Interviewer: The target is a PD(D/E)XK endonuclease domain-containing protein from Paracoccaceae, possibly just one domain of it: MPVQMPLANLTLPPVALHDAAAVSALWSFPDLDTGTLCHHAKILGEAGERFVDSILLRFGMLPLALPEHSSADRLVLHPCAVLKLQVKTATAQRGGGWHFNISKGYNHSPGGVGPYAASDFDLLALVVLPENVVRFSRDRRSSQRIMRSEIAGLRADPRASLEEAMLALGLAAPAPPDNGLAALEGPALIP

The starting minibinder is: MSKKERADELERELDDKGEVLEALYEQLIATGDPEEKAEIRARIREQRALMDVVEDEIERLKQ

Backbone model:
């Protein structure tokens, strides 16, 4: 029976760190060839969804995952509405930007490829995963881009596009909590 | 003009509009005034809409 030796330089469980370091085809992301990116498109799309979750949570909005076959990826809780959110993730640059196909279905899916209807989602999030940015909108055009020229601005103010999209839906930005209530309750959860 | 030549011309136009967009983002980052920020964000949205029209035409030519 082999003896598992602890790794002297690490505080993490040796088995978990060893496994993570040994095998990932995605370890060099974003420096991967197009074939590798395409082969792993499902997990990278999931990474984009979780990146958007992180952005929404920082702004106090709660995303709830929807089943894989749903017309949207998340429900997003707003004080005045529940919003359907669709996320599209790009991993490879082309022609000075990143390209997004905004259609439901796939070439071989039972319903074929087609446009999204207005009822399919309220918000679209376009993720440029290599650059760690997102642009929110209500735009349902079937082909969209994020140009390299947009990246610095999107990184500097990730909330701006979300706020504009919510205003176009007739929703105000979430109000900050009442200072009096926050001061009285402290960090404890309220039942 | 061939579809390829027209699409290449539109790609260059898109790049030029992208430079205007980048300058608008630089202005947005540099200003602290909330009313000026709102005006610049409106300009950014308008510039983005112009770029969307060019993007759509490029896609149409690829069909």

Designer: Every structure and outcome here comes from computation, with nothing measured at the bench.

Interviewer: What does the first step, Glu11Asp/Asp52Glu, do?

Designer: It gives a poorer predicted binder. In the parent, Glu11 on the binder's first helix forms a salt bridge with the target's Arg145, and Asp52 on the second helix forms one with its Arg141. The variant cannot be placed reliably on the target. Both charges are preserved, so side-chain length may matter at one or both positions.

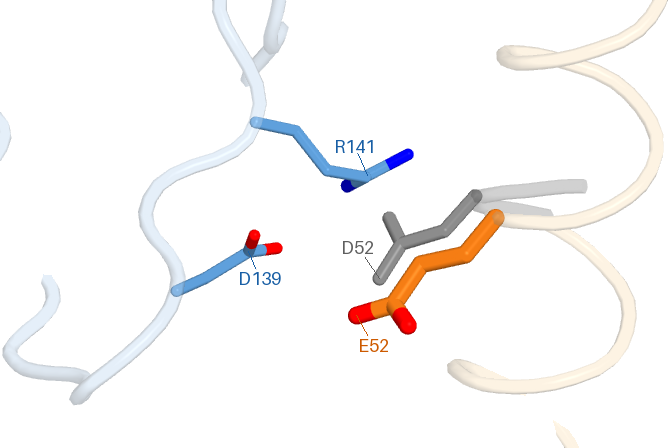
Asp52Glu beside the target's Asp139 and Arg141, with the old side chain gray, the new one orange and target residues blue. Here and below, any dashes link polar atoms that lie close in one sampled model; a bond that most other predictions lack is treated as absent in the text.

Interviewer: And Glu22Asn/Asp56Glu?

Designer: This too is a poorer predicted binder. Asn22, on the first helix, rests against the target's Ser149 just as the glutamate does. On the second helix, Glu56 still touches the target's Arg141 but loses the aspartate's salt bridge, which is the likelier cost.

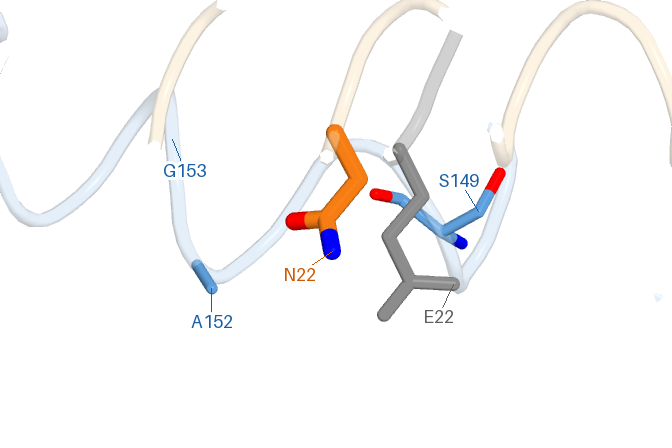
Glu22Asn with the target's Ser149, Ala152 and Gly153.

Interviewer: What about Leu24Ile/Glu55Ile?

Designer: The result is a far better predicted binder, and it becomes the parent. Position 24, on the first helix, has no lasting target contact either way. Glu55, on the second, has a salt bridge to the target's Arg141 and a hydrogen bond to the backbone of Arg145. Isoleucine gives up both and simply lies against Arg145. A nonpolar group may suit arginine's hydrocarbon stretch and be cheaper to bury than a charge, though neither mutation is tested alone.

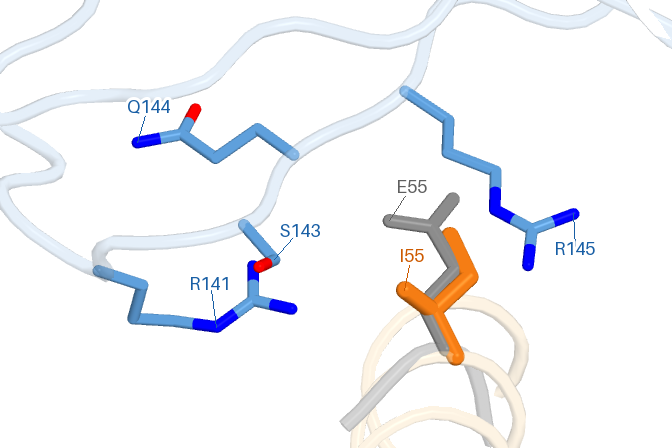
Glu55Ile with the target's Arg141, Ser143, Gln144 and Arg145.

Interviewer: How does Arg45Lys/Arg48Tyr fare on the second helix?

Designer: It is a poorer predicted binder than the new parent. The binder's Arg45 and Arg48 form salt bridges with the target's Glu164 and Glu150, respectively. Lys45 only grazes Glu164, while Tyr48 touches Glu150 and hydrogen-bonds to it without a charge. The binder's Tyr25 also loses contact with Glu150. Losing two salt bridges probably outweighs removing the positive charge near the target's Arg135.

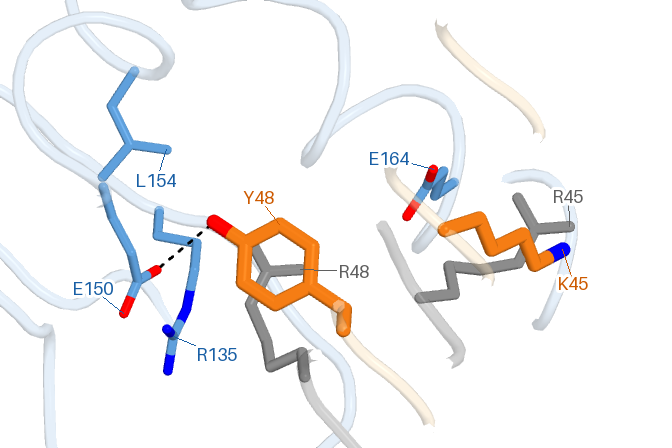
Arg45Lys/Arg48Tyr with the target's Arg135, Glu150, Leu154 and Glu164.

Interviewer: What happens with Leu14Ala/Ile58Met?

Designer: That makes a far poorer predicted binder, with no dependable placement on the target. The parent's Leu14, on the first helix, nestles against the target's Arg145 and Met147, whereas Ile58, on the second, only brushes Arg145. Alanine is probably too small to fill the leucine's space, although the methionine could contribute.

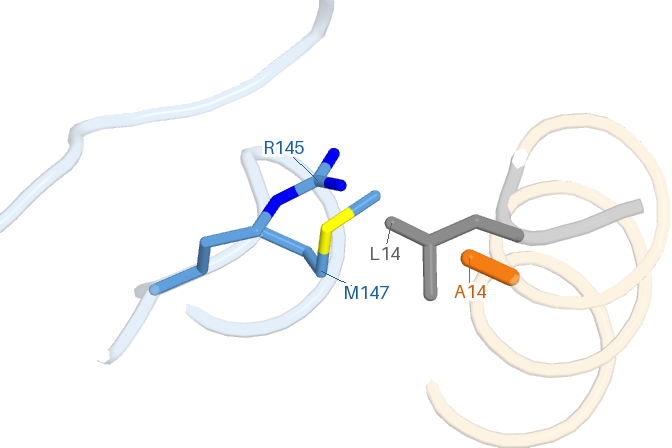
Leu14Ala with the target's Arg145 and Met147.

Interviewer: And Glu22Arg/Arg41Lys?

Designer: Predicted binding is about the same, so the parent stays. Arg22 still leans on the target's Ser149 despite the reversed charge. Lys41, on the second helix, loses the arginine's salt bridge to the target's Asp157 and only skims that area. The bridge may be dispensable, unless the two mutations offset each other.

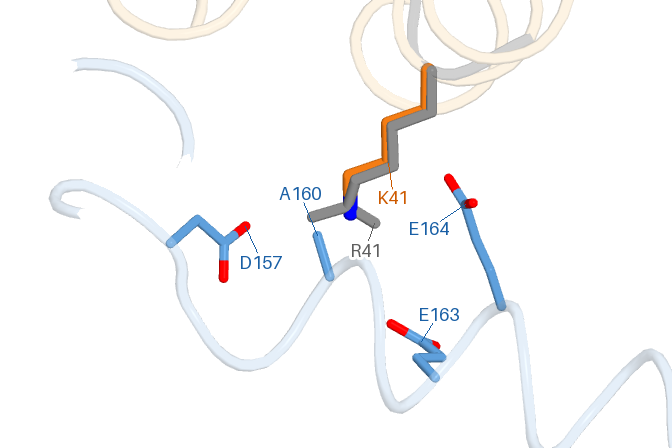
Arg41Lys with the target's Asp157, Ala160, Glu163 and Glu164.

Interviewer: What comes of Arg45Tyr/Asp56Phe?

Designer: A far poorer predicted binder. Tyr45 still touches the target's Glu164 but cannot form a salt bridge. Phe56 loses the bridge to the target's Arg141 and finds no stable contact in its place. Aromatic rings seem poor substitutes for these charge pairs, though their separate costs are unknown.

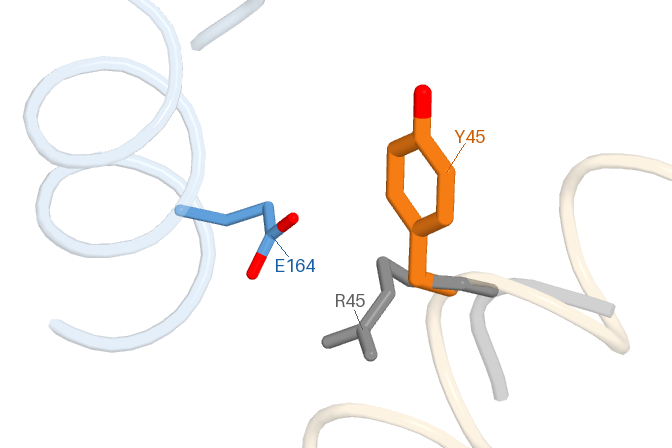
Arg45Tyr with the target's Glu164.

Interviewer: How about Gly18Asp/Gln27Glu, both on the first helix?

Designer: This is a better predicted binder, and both mutations carry forward. Gly18 offers only a backbone hydrogen bond to the target's Ser149. Asp18 hydrogen-bonds to that serine and also presses against the target's Met147. Position 27 makes no consistent contact before or after, so the added side chain at 18 is the more plausible cause. Elsewhere, the binder's Arg41 gains contact with the target's Ala160, and its Ile29 leaves the target's Ala156.

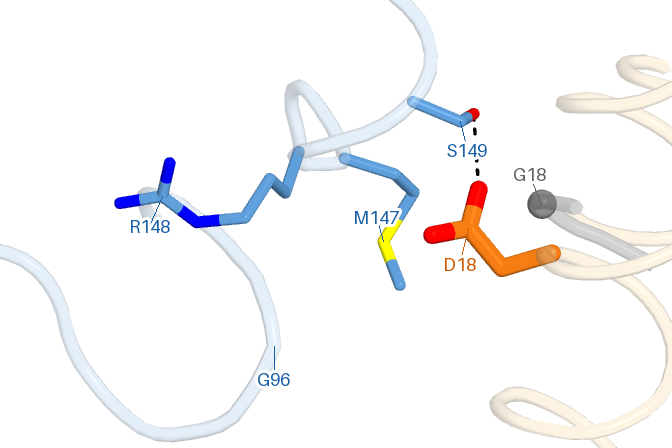
Gly18Asp with the target's Gly96, Met147, Arg148 and Ser149.

Interviewer: What does Lys3Arg/Ala7Val do?

Designer: It leaves predicted binding essentially unchanged and is not kept. Both positions lie early in the first helix, and neither the old nor the new residues hold on to the target.

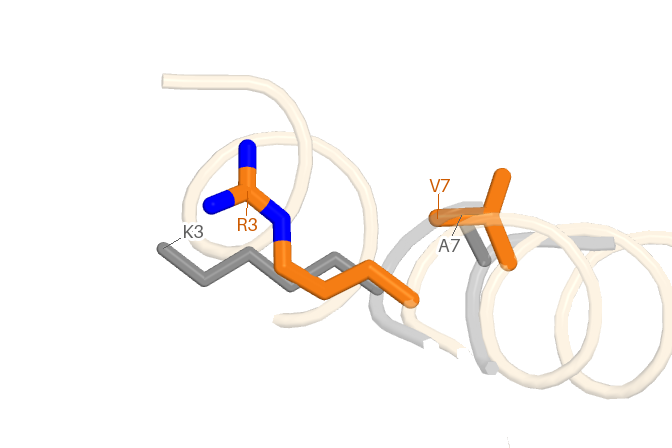
Lys3Arg/Ala7Val, with no target residue near enough to draw.

Interviewer: And Glu22Leu/Glu26Ala?

Designer: The variant is neither a better nor a poorer predicted binder, and the parent remains. Leu22 keeps the contact with the target's Ser149, while position 26, a turn further along, has no regular partner. Neither negative charge appears necessary.

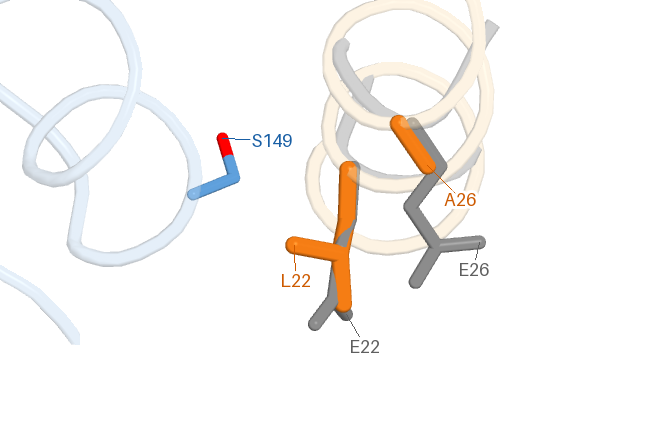
Glu22Leu/Glu26Ala with the target's Ser149.

Interviewer: What about Arg48Tyr/Asp56Leu?

Designer: Here we get a far poorer predicted binder. The parent's salt bridges from Arg48 to the target's Glu150 and from Asp56 to its Arg141 are impossible with uncharged side chains. The variant's position on the target is too uncertain to describe new contacts, but the outcome fits earlier setbacks involving these positions.

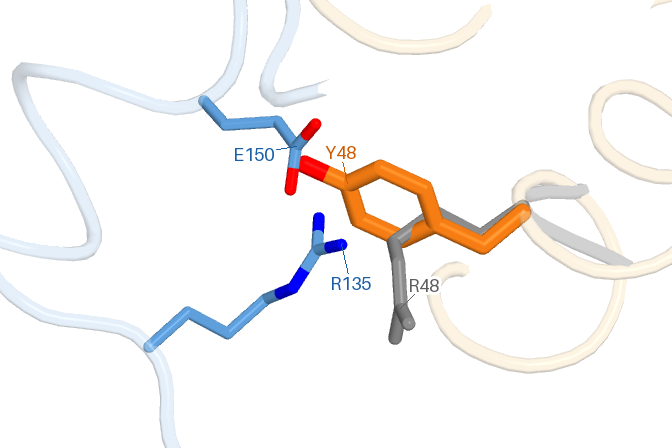
Arg48Tyr, laid onto the parent's pose, with the target's Arg135 and Glu150.

Interviewer: How does Ala7Val/Glu22Leu compare?

Designer: As a predicted binder it is level with the parent, which stays. Val7 again makes no lasting contact, and Leu22 again meets the target's Ser149. The binder's Leu21 now touches that serine too, without evident benefit.

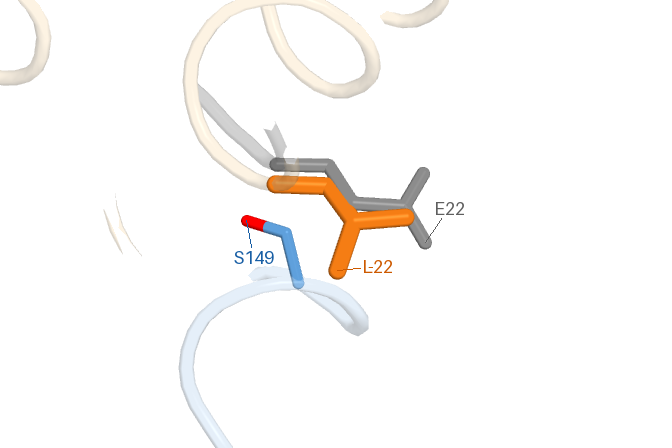
Glu22Leu with the target's Ser149.

Interviewer: What follows from Glu11Gln/Asp52Gln?

Designer: The pair yields a far poorer predicted binder. Gln11 trades the salt bridge with the target's Arg145 for hydrogen bonds to that residue and the backbone of the target's Gly95. Gln52 still touches the target's Arg141 and hydrogen-bonds to its Ser143 backbone, but the salt bridge and backbone hydrogen bond to Arg141 are gone. Neutral amides seem not to compensate, even with less repulsion from the target's Asp139. Together with the first step, this suggests that both charge and reach matter for this pair.

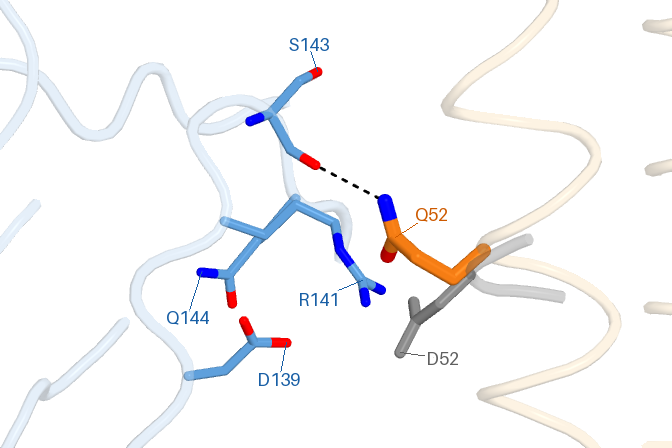
Asp52Gln with the target's Asp139, Arg141, Ser143 and Gln144.

Interviewer: And Asp18Gly/Glu59Ala?

Designer: That is a poorer predicted binder. Gly18 returns to a backbone hydrogen bond with the target's Ser149 and loses its contact with Met147. On the second helix, Glu59 lies against the target's Ser143 and forms a salt bridge with Arg145, while alanine hardly reaches the serine and loses the bridge. Either loss could be responsible.

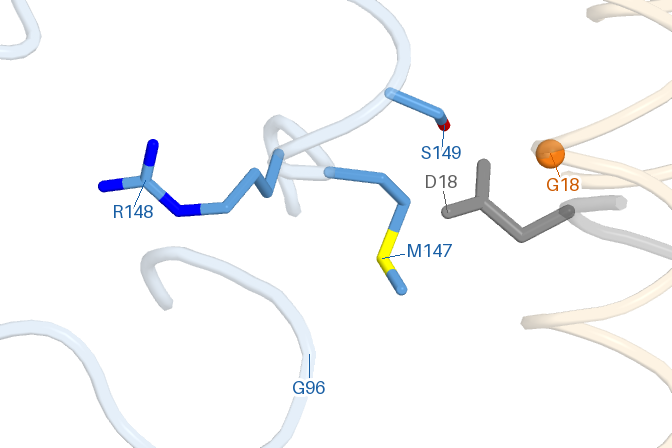
Asp18Gly with the target's Gly96, Met147, Arg148 and Ser149.

Interviewer: What about Leu14His/Arg48Met?

Designer: It is a far poorer predicted binder, with no trustworthy bound arrangement. Histidine puts a polar ring where leucine fits against the target's Arg145 and Met147, and methionine cannot reproduce the salt bridge to its Glu150. Either could plausibly unsettle the interface.

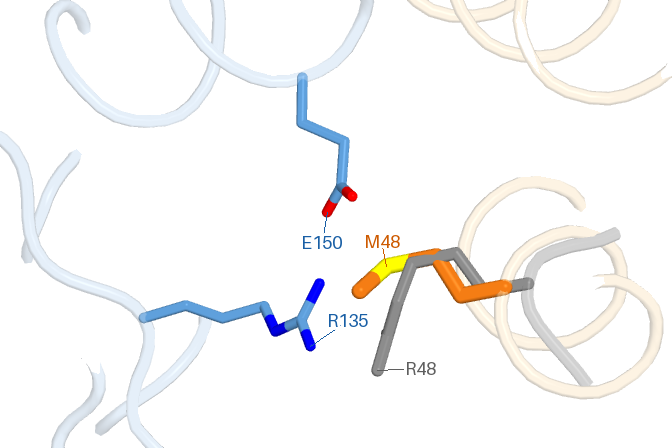
Arg48Met, laid onto the parent's pose, with the target's Arg135 and Glu150.

Interviewer: Which design is best overall?

Designer: The one carrying Gly18Asp/Leu24Ile/Gln27Glu/Glu55Ile, a far better predicted binder than the start, with a confidently modelled interface: MSKKERADELERELDDKDEVLEAIYEELIATGDPEEKAEIRARIREQRALMDVVIDEIERLKQ

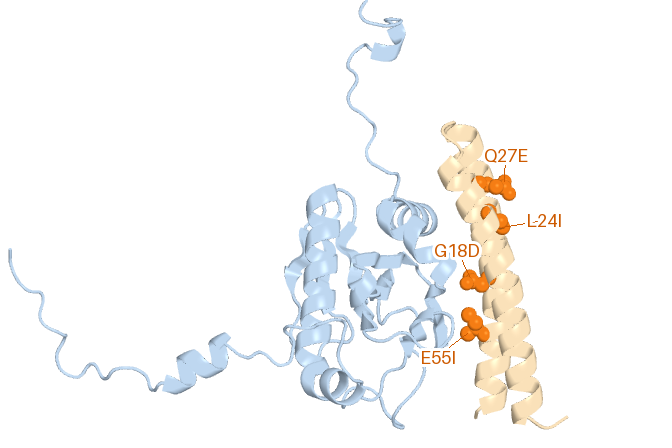
The final complex, with the target pale blue, the binder pale orange and side chains that differ from the start as orange spheres.

Interviewer: So what does this target want from a binder?

Designer: The predictions favor nonpolar side chains against the target's strand residues Arg145 and Met147, supplied by the binder's Leu14, Met51 and Ile55, with Asp18 linking Met147 to Ser149. Around these, they favor complementary charges: the binder's Glu11 and Glu59 for the target's Arg145, Asp52 and Asp56 for its Arg141, Arg48 for its Glu150, and Arg45 for its Glu164. Binder positions 3, 7, 22 and 26 look tolerant, and 41 may accept lysine.

Because mutations come in pairs, individual roles remain inferences. Still, the predictions argue against shrinking Leu14 or making it polar, neutralizing those charged binder residues, or assuming that a side chain of the same charge but different length will do.